User: The target is small ribosomal subunit protein uS17, from the PVC group: MSQVPVEEKPTPERILRKERVGRVVSAKMDKTVVVLVERRVPHPRYKKIVTKRKRLYAHNEGNRAKEGDWVKVRETRPLSRLKRWEVVEILRKEEPRIEEVTP

The starting binder is a nanobody: QVQLQESGGGLVQPGGSLRLSCTASESLENIFFEGWYRQISGKERELVARIMMFVGEPDYSDSVKGRFTITRDNTKNTVYLQMNSLKRGDTAVYYCNALRQRDWEVRDIWGQGTQVTVSS

Co-folded model of the target and the binder:
């Protein structure tokens, strides 16, 4: 039985939308999270790897992503002055910590 | 471009086992996760198992938890899916997947898929 390869073309509206992965560093705003994304690059002069960081503001429908979660965000139309991304997937929820139940 | 090659699929009886392998054509740098999805005929592709490269335990879907085990051999650029106690409902095309970062953008990389059929 023949099968078409699964990696068919994305939907047209997703072809040009960029995606990022990062960790939610703030979820204090309603329906908005701040996501820290990182990129590791070789330093042009030294032989070591350096980390570059950016903060993205992303729409958090239903406030489902929480601080510490790893999320995938997708570029969207500007939703506000800073918010140009939306959370499309929670890749990993932060594991429970010892202090989650103790004051 | 990086390519993922799956192997290990095939026909097996209920209760049997298979081990899937997924080898990358080159060492994958800046990977957030690598794992397996499956597509049961007539249904959407669904997560089976996933390893995050910098985070704790692998993720498993509830339907395979306790029966499947994902492992990674970094020296061979290979991810394995050990599938035990297979059921007819596990029949699907299994796809290897990695989420790689290029510049600031991430991209999914998918294999071509390998058929797993559980039938007596």
């Amino acid at each position: 039985m023949s099968q078409v390869p699964v990696e068919e073309k994305p939907t047209p509206e997703r072809i040009l939308r960029k995606e990022r992965v990062g960790r939610v560093v703030s979820a204090k705003m309603d329906k908005t999270v701040v996501v820290l994304v990182e990129r590791r690059v070789p330093h042009p002069r030294y032989k070591k790897i350096v980390t570059k960081r950016k903060r993205l503001y992303a729409h958090n429908e239903g406030n489902r992503a929480k601080e510490g979660d790893w999320v995938k965000v997708r570029e969207t139309r500007p939703l506000s002055r800073l918010k140009r991304w939306e959370v499309v997937e929670i890749l990993r929820k932060e594991e429970p910590r010892i202090e989650e139940v103790t004051p | 471009q990086v390519q993922l090659q799956e192997s290990g699929g095939g026909l097996v009886q209920p209760g049997g086992s298979l081990r899937l392998s997924c080898t990358a054509s080159e060492s994958l740098e800046n990977i957030f996760f690598e794992g397996w999805y499956r597509q049961i005929s007539g249904k959407e592709r669904e997560l089976v198992a996933r390893i995050m490269m910098f985070v704790g335990e692998p993720d498993y879907s509830d339907s395979v938890k306790g029966r499947f085990t994902i492992t990674r051999d970094n020296t061979k650029n290979t991810v394995y899916l050990q599938m035990n106690s297979l059921k007819r409902g596990d029949t699907a095309v299994y796809y290897c997947n990695a989420l790689r970062q290029r510049d600031w953008e991430v991209r999914d990389i998918w294999g071509q898929g390998t058929q797993v059929t559980v039938s007596s």

Where do they meet?

Expert: Mostly on the target's strands, including V21, W70 and L91 and charged residues such as E19, R20, E38, R39, K72 and R92. Numbering runs sequentially along each chain, without an antibody scheme. All structures and effects here are computed predictions, judged at the interface, rather than measurements.

User: What do the binder mutations F32I, G56D and D108N do?

Expert: Together they are predicted to bind much more weakly. In the parent sequence, F32 rests on target V21, G56 grazes R92, and D108 pairs with K72. The variant has no reliable pose, so the cause is unclear.

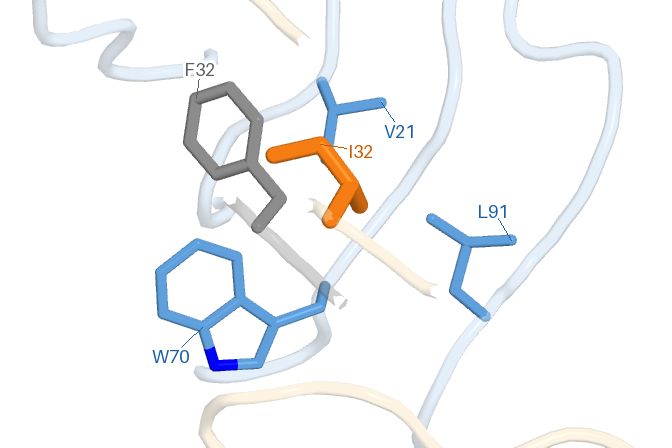
F32I near target V21, W70 and L91, with the old side chain gray, the new one orange and target residues blue. Dashes in these pictures mark polar contacts in a single prediction; only those that persist from model to model count as bonds in the text.

User: And M52K with G56A?

Expert: This step is computed to be strongly unfavorable. M52 in CDR2 lies against target W70 and R92, where lysine might be repelled by the arginine. With two mutations and no dependable pose, that remains an inference.

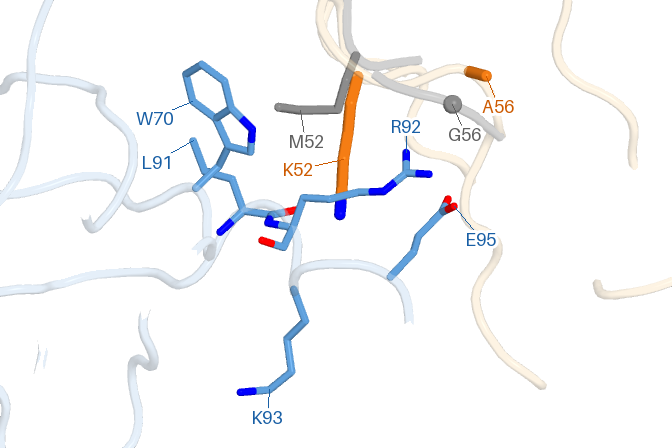
M52K and G56A laid onto the parent's pose, near target W70, L91 and R92.

User: What about F33D alone?

Expert: Much weaker binding is predicted. F33 in CDR1 covers target L91, and aspartate probably cannot replace that hydrophobic contact, though the variant's placement is uncertain.

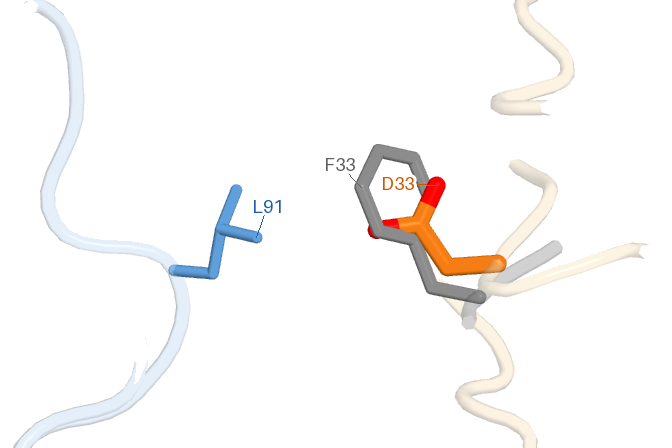
F33D beside target L91.

User: How do W104F, E105D and V106A fare in CDR3?

Expert: They are predicted to bind more weakly. W104 nestles among target R20, V37, E38, R39 and K52 through K54, E105 touches K18, and V106 lies along E19 through V21. Smaller side chains may fill this surface less well, but no trustworthy pose shows it.

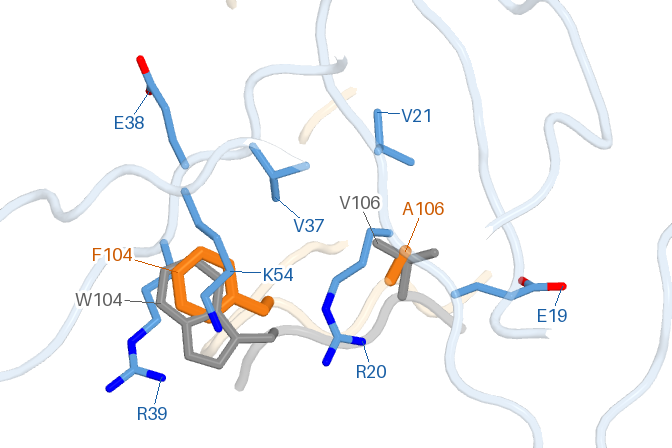
W104F and V106A with target E19, R20, V21, V37 and R39.

User: What happens with D108Y?

Expert: It is computed to be unfavorable. D108 sits near the like-charged target E19 but forms a salt bridge with K72. The new pose is unresolved; presumably losing the bridge outweighs any relief from repulsion.

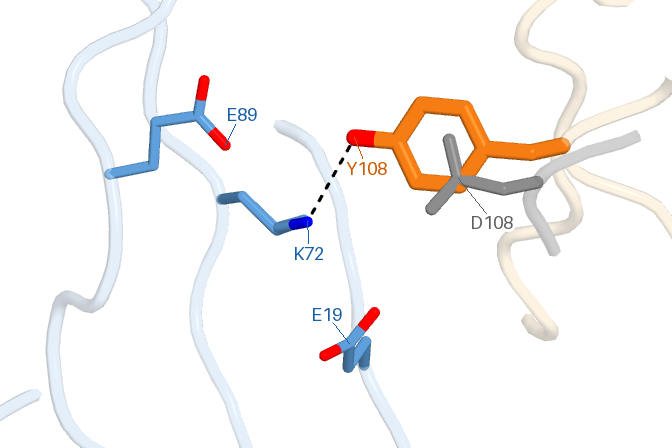
D108Y with target E19, K72 and E89.

User: And E105D by itself?

Expert: This variant is predicted to bind much more tightly and becomes the parent sequence. D105 keeps the contact with target K18 and adds a salt bridge to R20, although binder W104 loses its backbone hydrogen bond to R20. The shorter side chain seems to place the same charge better.

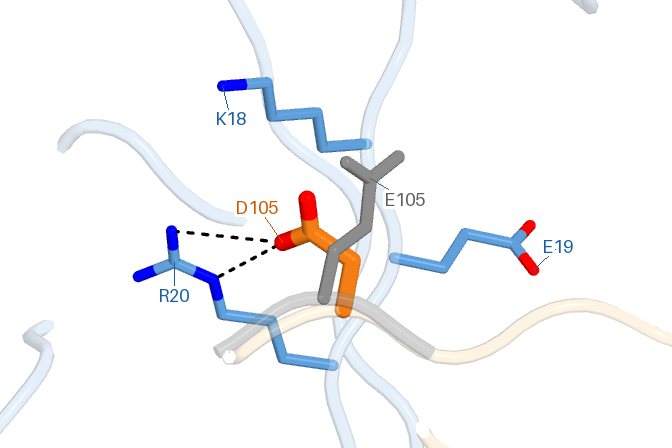
E105D with target K18, E19 and R20.

User: What about M52F with E57D?

Expert: The pair is computed to be favorable and is carried forward. Position 52, which by now touches target L91 and R92, keeps both, and position 57 keeps its backbone hydrogen bond to R92. A rigid ring may fit more snugly, but the unchanged contacts do not explain the gain.

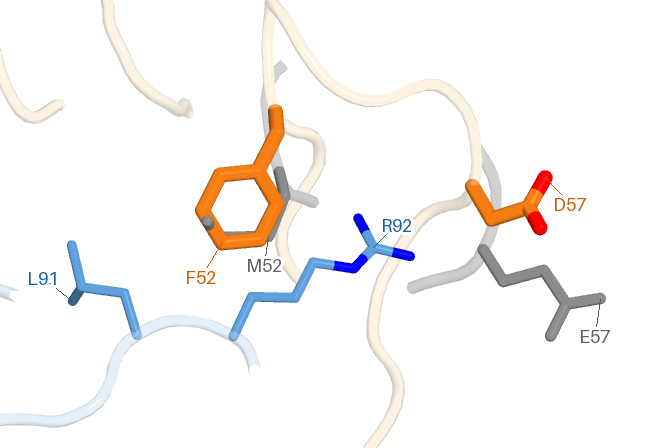
M52F and E57D with target L91 and R92.

User: And F52L with D59Y?

Expert: Predicted binding is weaker. L52 trades target L91 for W70, while Y59 gives up the salt bridge D59 makes with R92. Binder R50 gains contact with L91, but L99 leaves K72. The lost bridge is a plausible cause, though neither mutation is isolated.

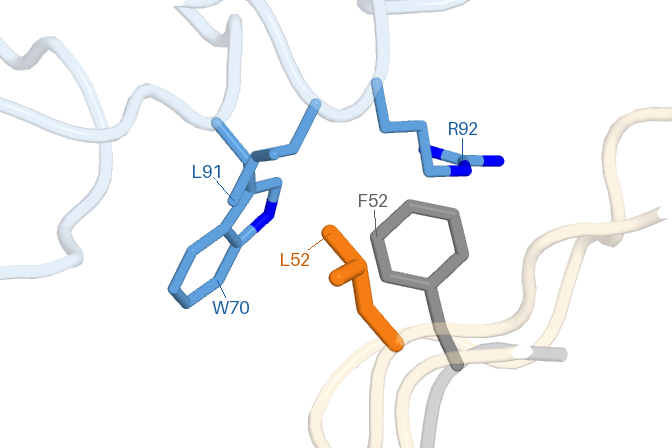
F52L with target W70, L91 and R92.

User: How about F52Q and W104Y?

Expert: They are computed to be highly unfavorable. Glutamine puts a polar group where F52 meets target L91, and tyrosine offers less surface than W104. Either could matter, and the complex cannot be modelled with confidence.

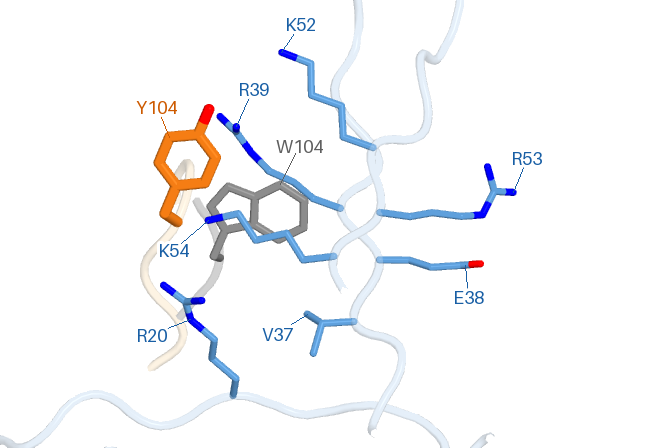
W104Y laid onto the parent's pose, among target R20, V37, R39 and K54.

User: What do F33A, R50W and D57W do?

Expert: The result is predicted to bind far more weakly. A33 no longer reaches target L91. W50 only brushes it, losing R50's hydrogen bond to the L91 backbone and salt bridge with E89. W57 lies against R92 and binder Y37 gains a hydrogen bond to E89, but V55 and D59 lose R92. The new contacts apparently cannot offset the losses.

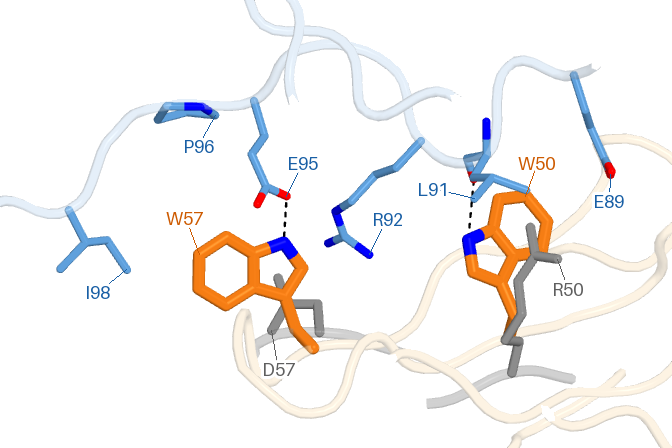
D57W and R50W with target E89, L91 and R92.

User: And F54L with L99F?

Expert: This step is computed to be very unfavorable. F54 contacts target W70, and L99 contacts K72. Leucine may cover W70 poorly, or phenylalanine may crowd K72; without a credible pose, both are guesses.

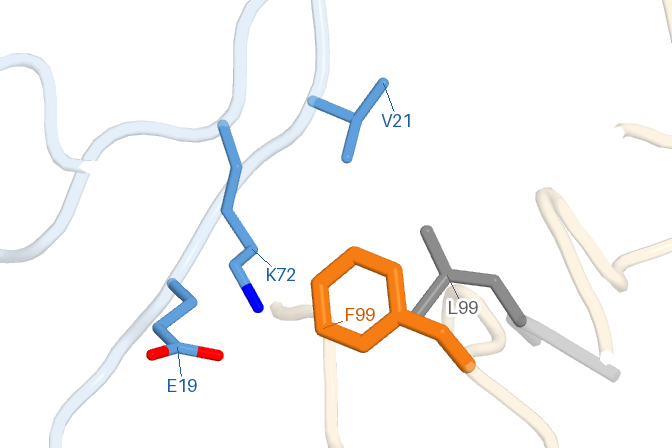
L99F with target E19, V21 and K72.

User: What about Q101T, W104Y and V106A?

Expert: Binding is predicted to be much weaker. The pose shifts, and T101 touches target V21 instead of hydrogen bonding to the E38 backbone. Y104 misses K52 and R53, while A106 keeps its contacts, including the backbone hydrogen bond with E19. Binder F32 and L99 gain contacts, but F52, V55 and D105 lose some, suggesting that CDR3 helps seat the other loops.

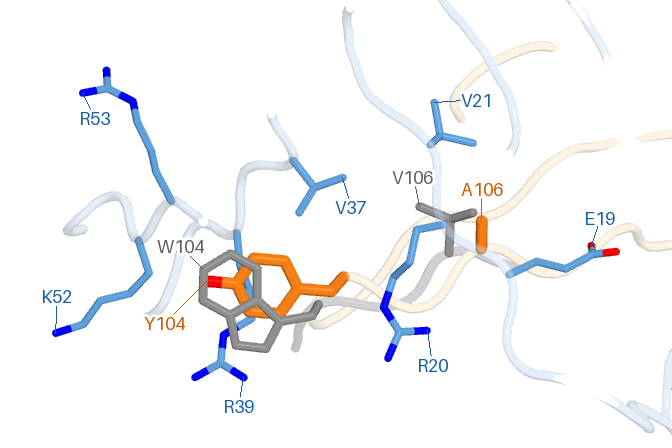
W104Y and V106A with target E19, R20, V21, K52 and R53.

User: And V55F, W104F and V106A together?

Expert: They are predicted to bind much more weakly. V55 touches target R92 in the parent sequence, and the other two mutations again shrink side chains around R20. No convincing pose emerges to separate their effects.

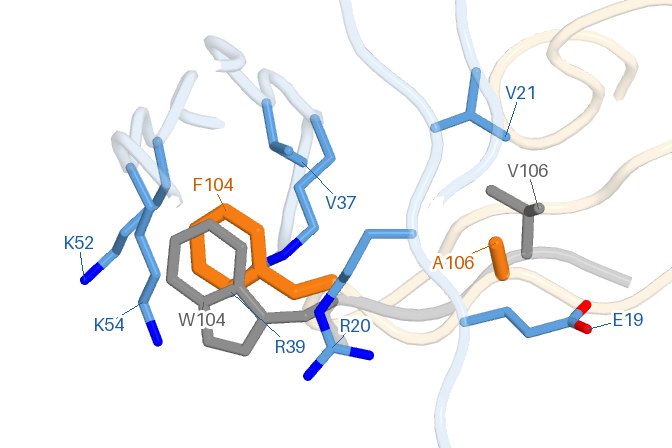
W104F and V106A with target R20, V21, V37, K52 and K54.

User: How do N30T, F32T and D57N fare?

Expert: The computed effect is strongly unfavorable. T30 loses a faint contact with target R40, and T32 loses V21. N57 keeps the backbone hydrogen bond to R92 but carries no charge. Binder F52 gains W70 and W104 regains its hydrogen bond to R20, so the loss may reflect an uncovered V21 or weaker attraction to R92.

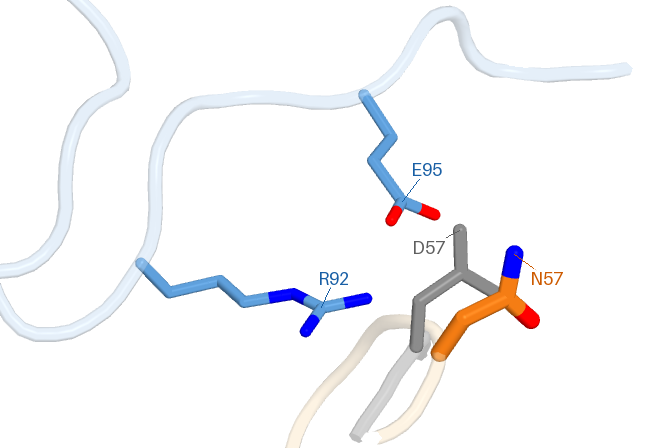
D57N near target R92 and E95, with the old binder laid onto the new pose.

User: What about N30D, F32I and D57R?

Expert: These are predicted to bind far more weakly. Position 30 is peripheral, but F32I removes the ring on target V21, and D57R puts a positive charge near R92. Repulsion is plausible, though the pose is too uncertain to tell.

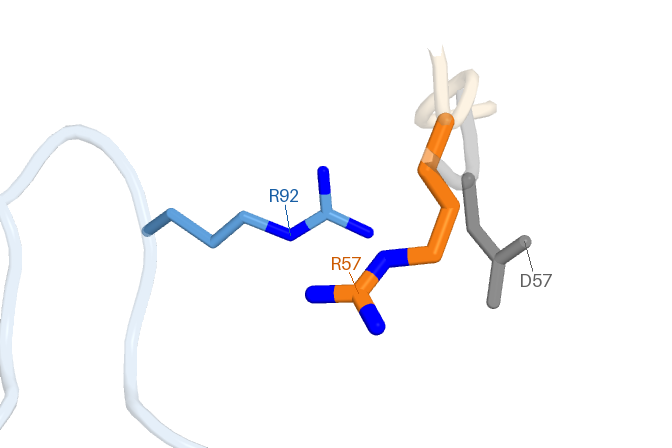
D57R laid onto the parent's pose, beside target R92.

User: And V55F alone?

Expert: Predicted binding is about the same, so the parent sequence stays. F55 keeps target R92 and also reaches W70, without a clear benefit. This suggests that W104F and V106A account for the earlier loss alongside V55F.

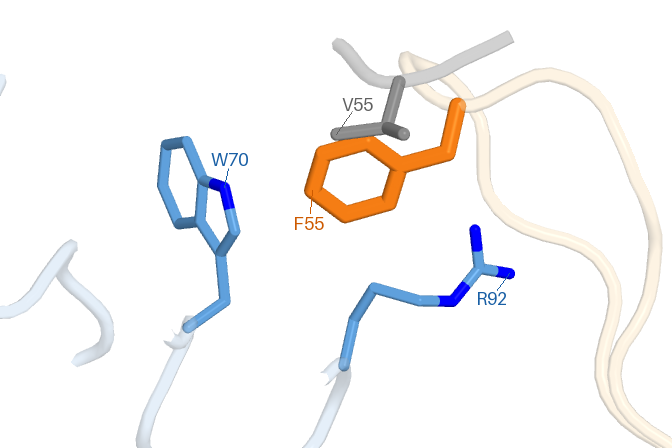
V55F with target W70 and R92.

User: What about E34V, F54R and V55F?

Expert: This combination is predicted to bind more tightly and is kept. R54 still lies against target W70 and adds a salt bridge to E38. F55 spans W70 and R92, while position 34 has no steady contact before or after. Binder F52 moves from L91 to W70, and D57 swaps its backbone hydrogen bond for a salt bridge with R92 as D59 loses its own. The E38 bridge is a likely contributor, but F54R is never tested alone.

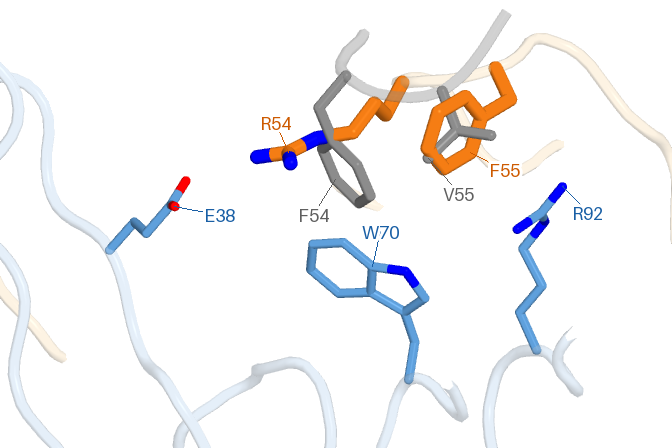
V55F and F54R with target E38, W70 and R92.

User: Which design is best overall?

Expert: The one carrying E34V, M52F, F54R, V55F, E57D and E105D, which has a confidently modelled interface and is predicted to bind much more tightly than the start: QVQLQESGGGLVQPGGSLRLSCTASESLENIFFVGWYRQISGKERELVARIFMRFGDPDYSDSVKGRFTITRDNTKNTVYLQMNSLKRGDTAVYYCNALRQRDWDVRDIWGQGTQVTVSS

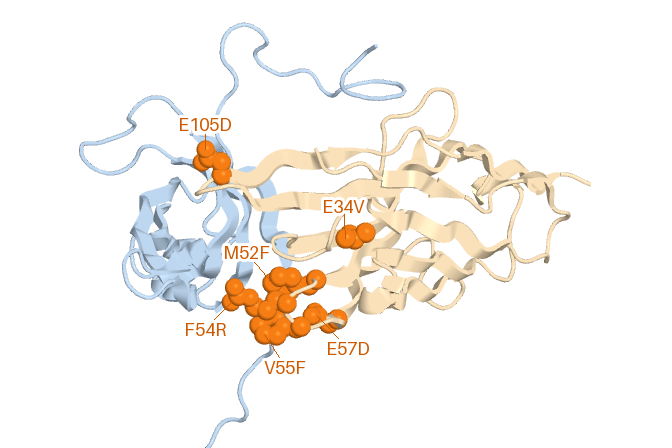
The final complex, with the target pale blue, the binder pale orange and side chains that differ from the start as orange spheres.

User: What does this target want from a binder?

Expert: The predictions favor aromatic cover for its hydrophobic patches: binder F32 on target V21, F33 on L91, and F52 on W70 and R92, with either valine or phenylalanine tolerated at 55. In CDR3, they favor keeping the broad W104 ring between R20 and K54, V106 along E19 through V21, L99 against K72, and Q101 bonded to the E38 backbone.

Around these, they favor complementary charges: binder D105 for target R20, D108 for K72, D103 for R39, D57 for R92, R50 for E89 and R54 for E38. Single mutations support F33, D105 and D108 most directly; the rest relies on combined mutations or modelled contacts. The changes to avoid appear to be shrinking W104 and V106, removing the rings at 32 and 33, dropping the acid at 108, and placing positive charge beside R92.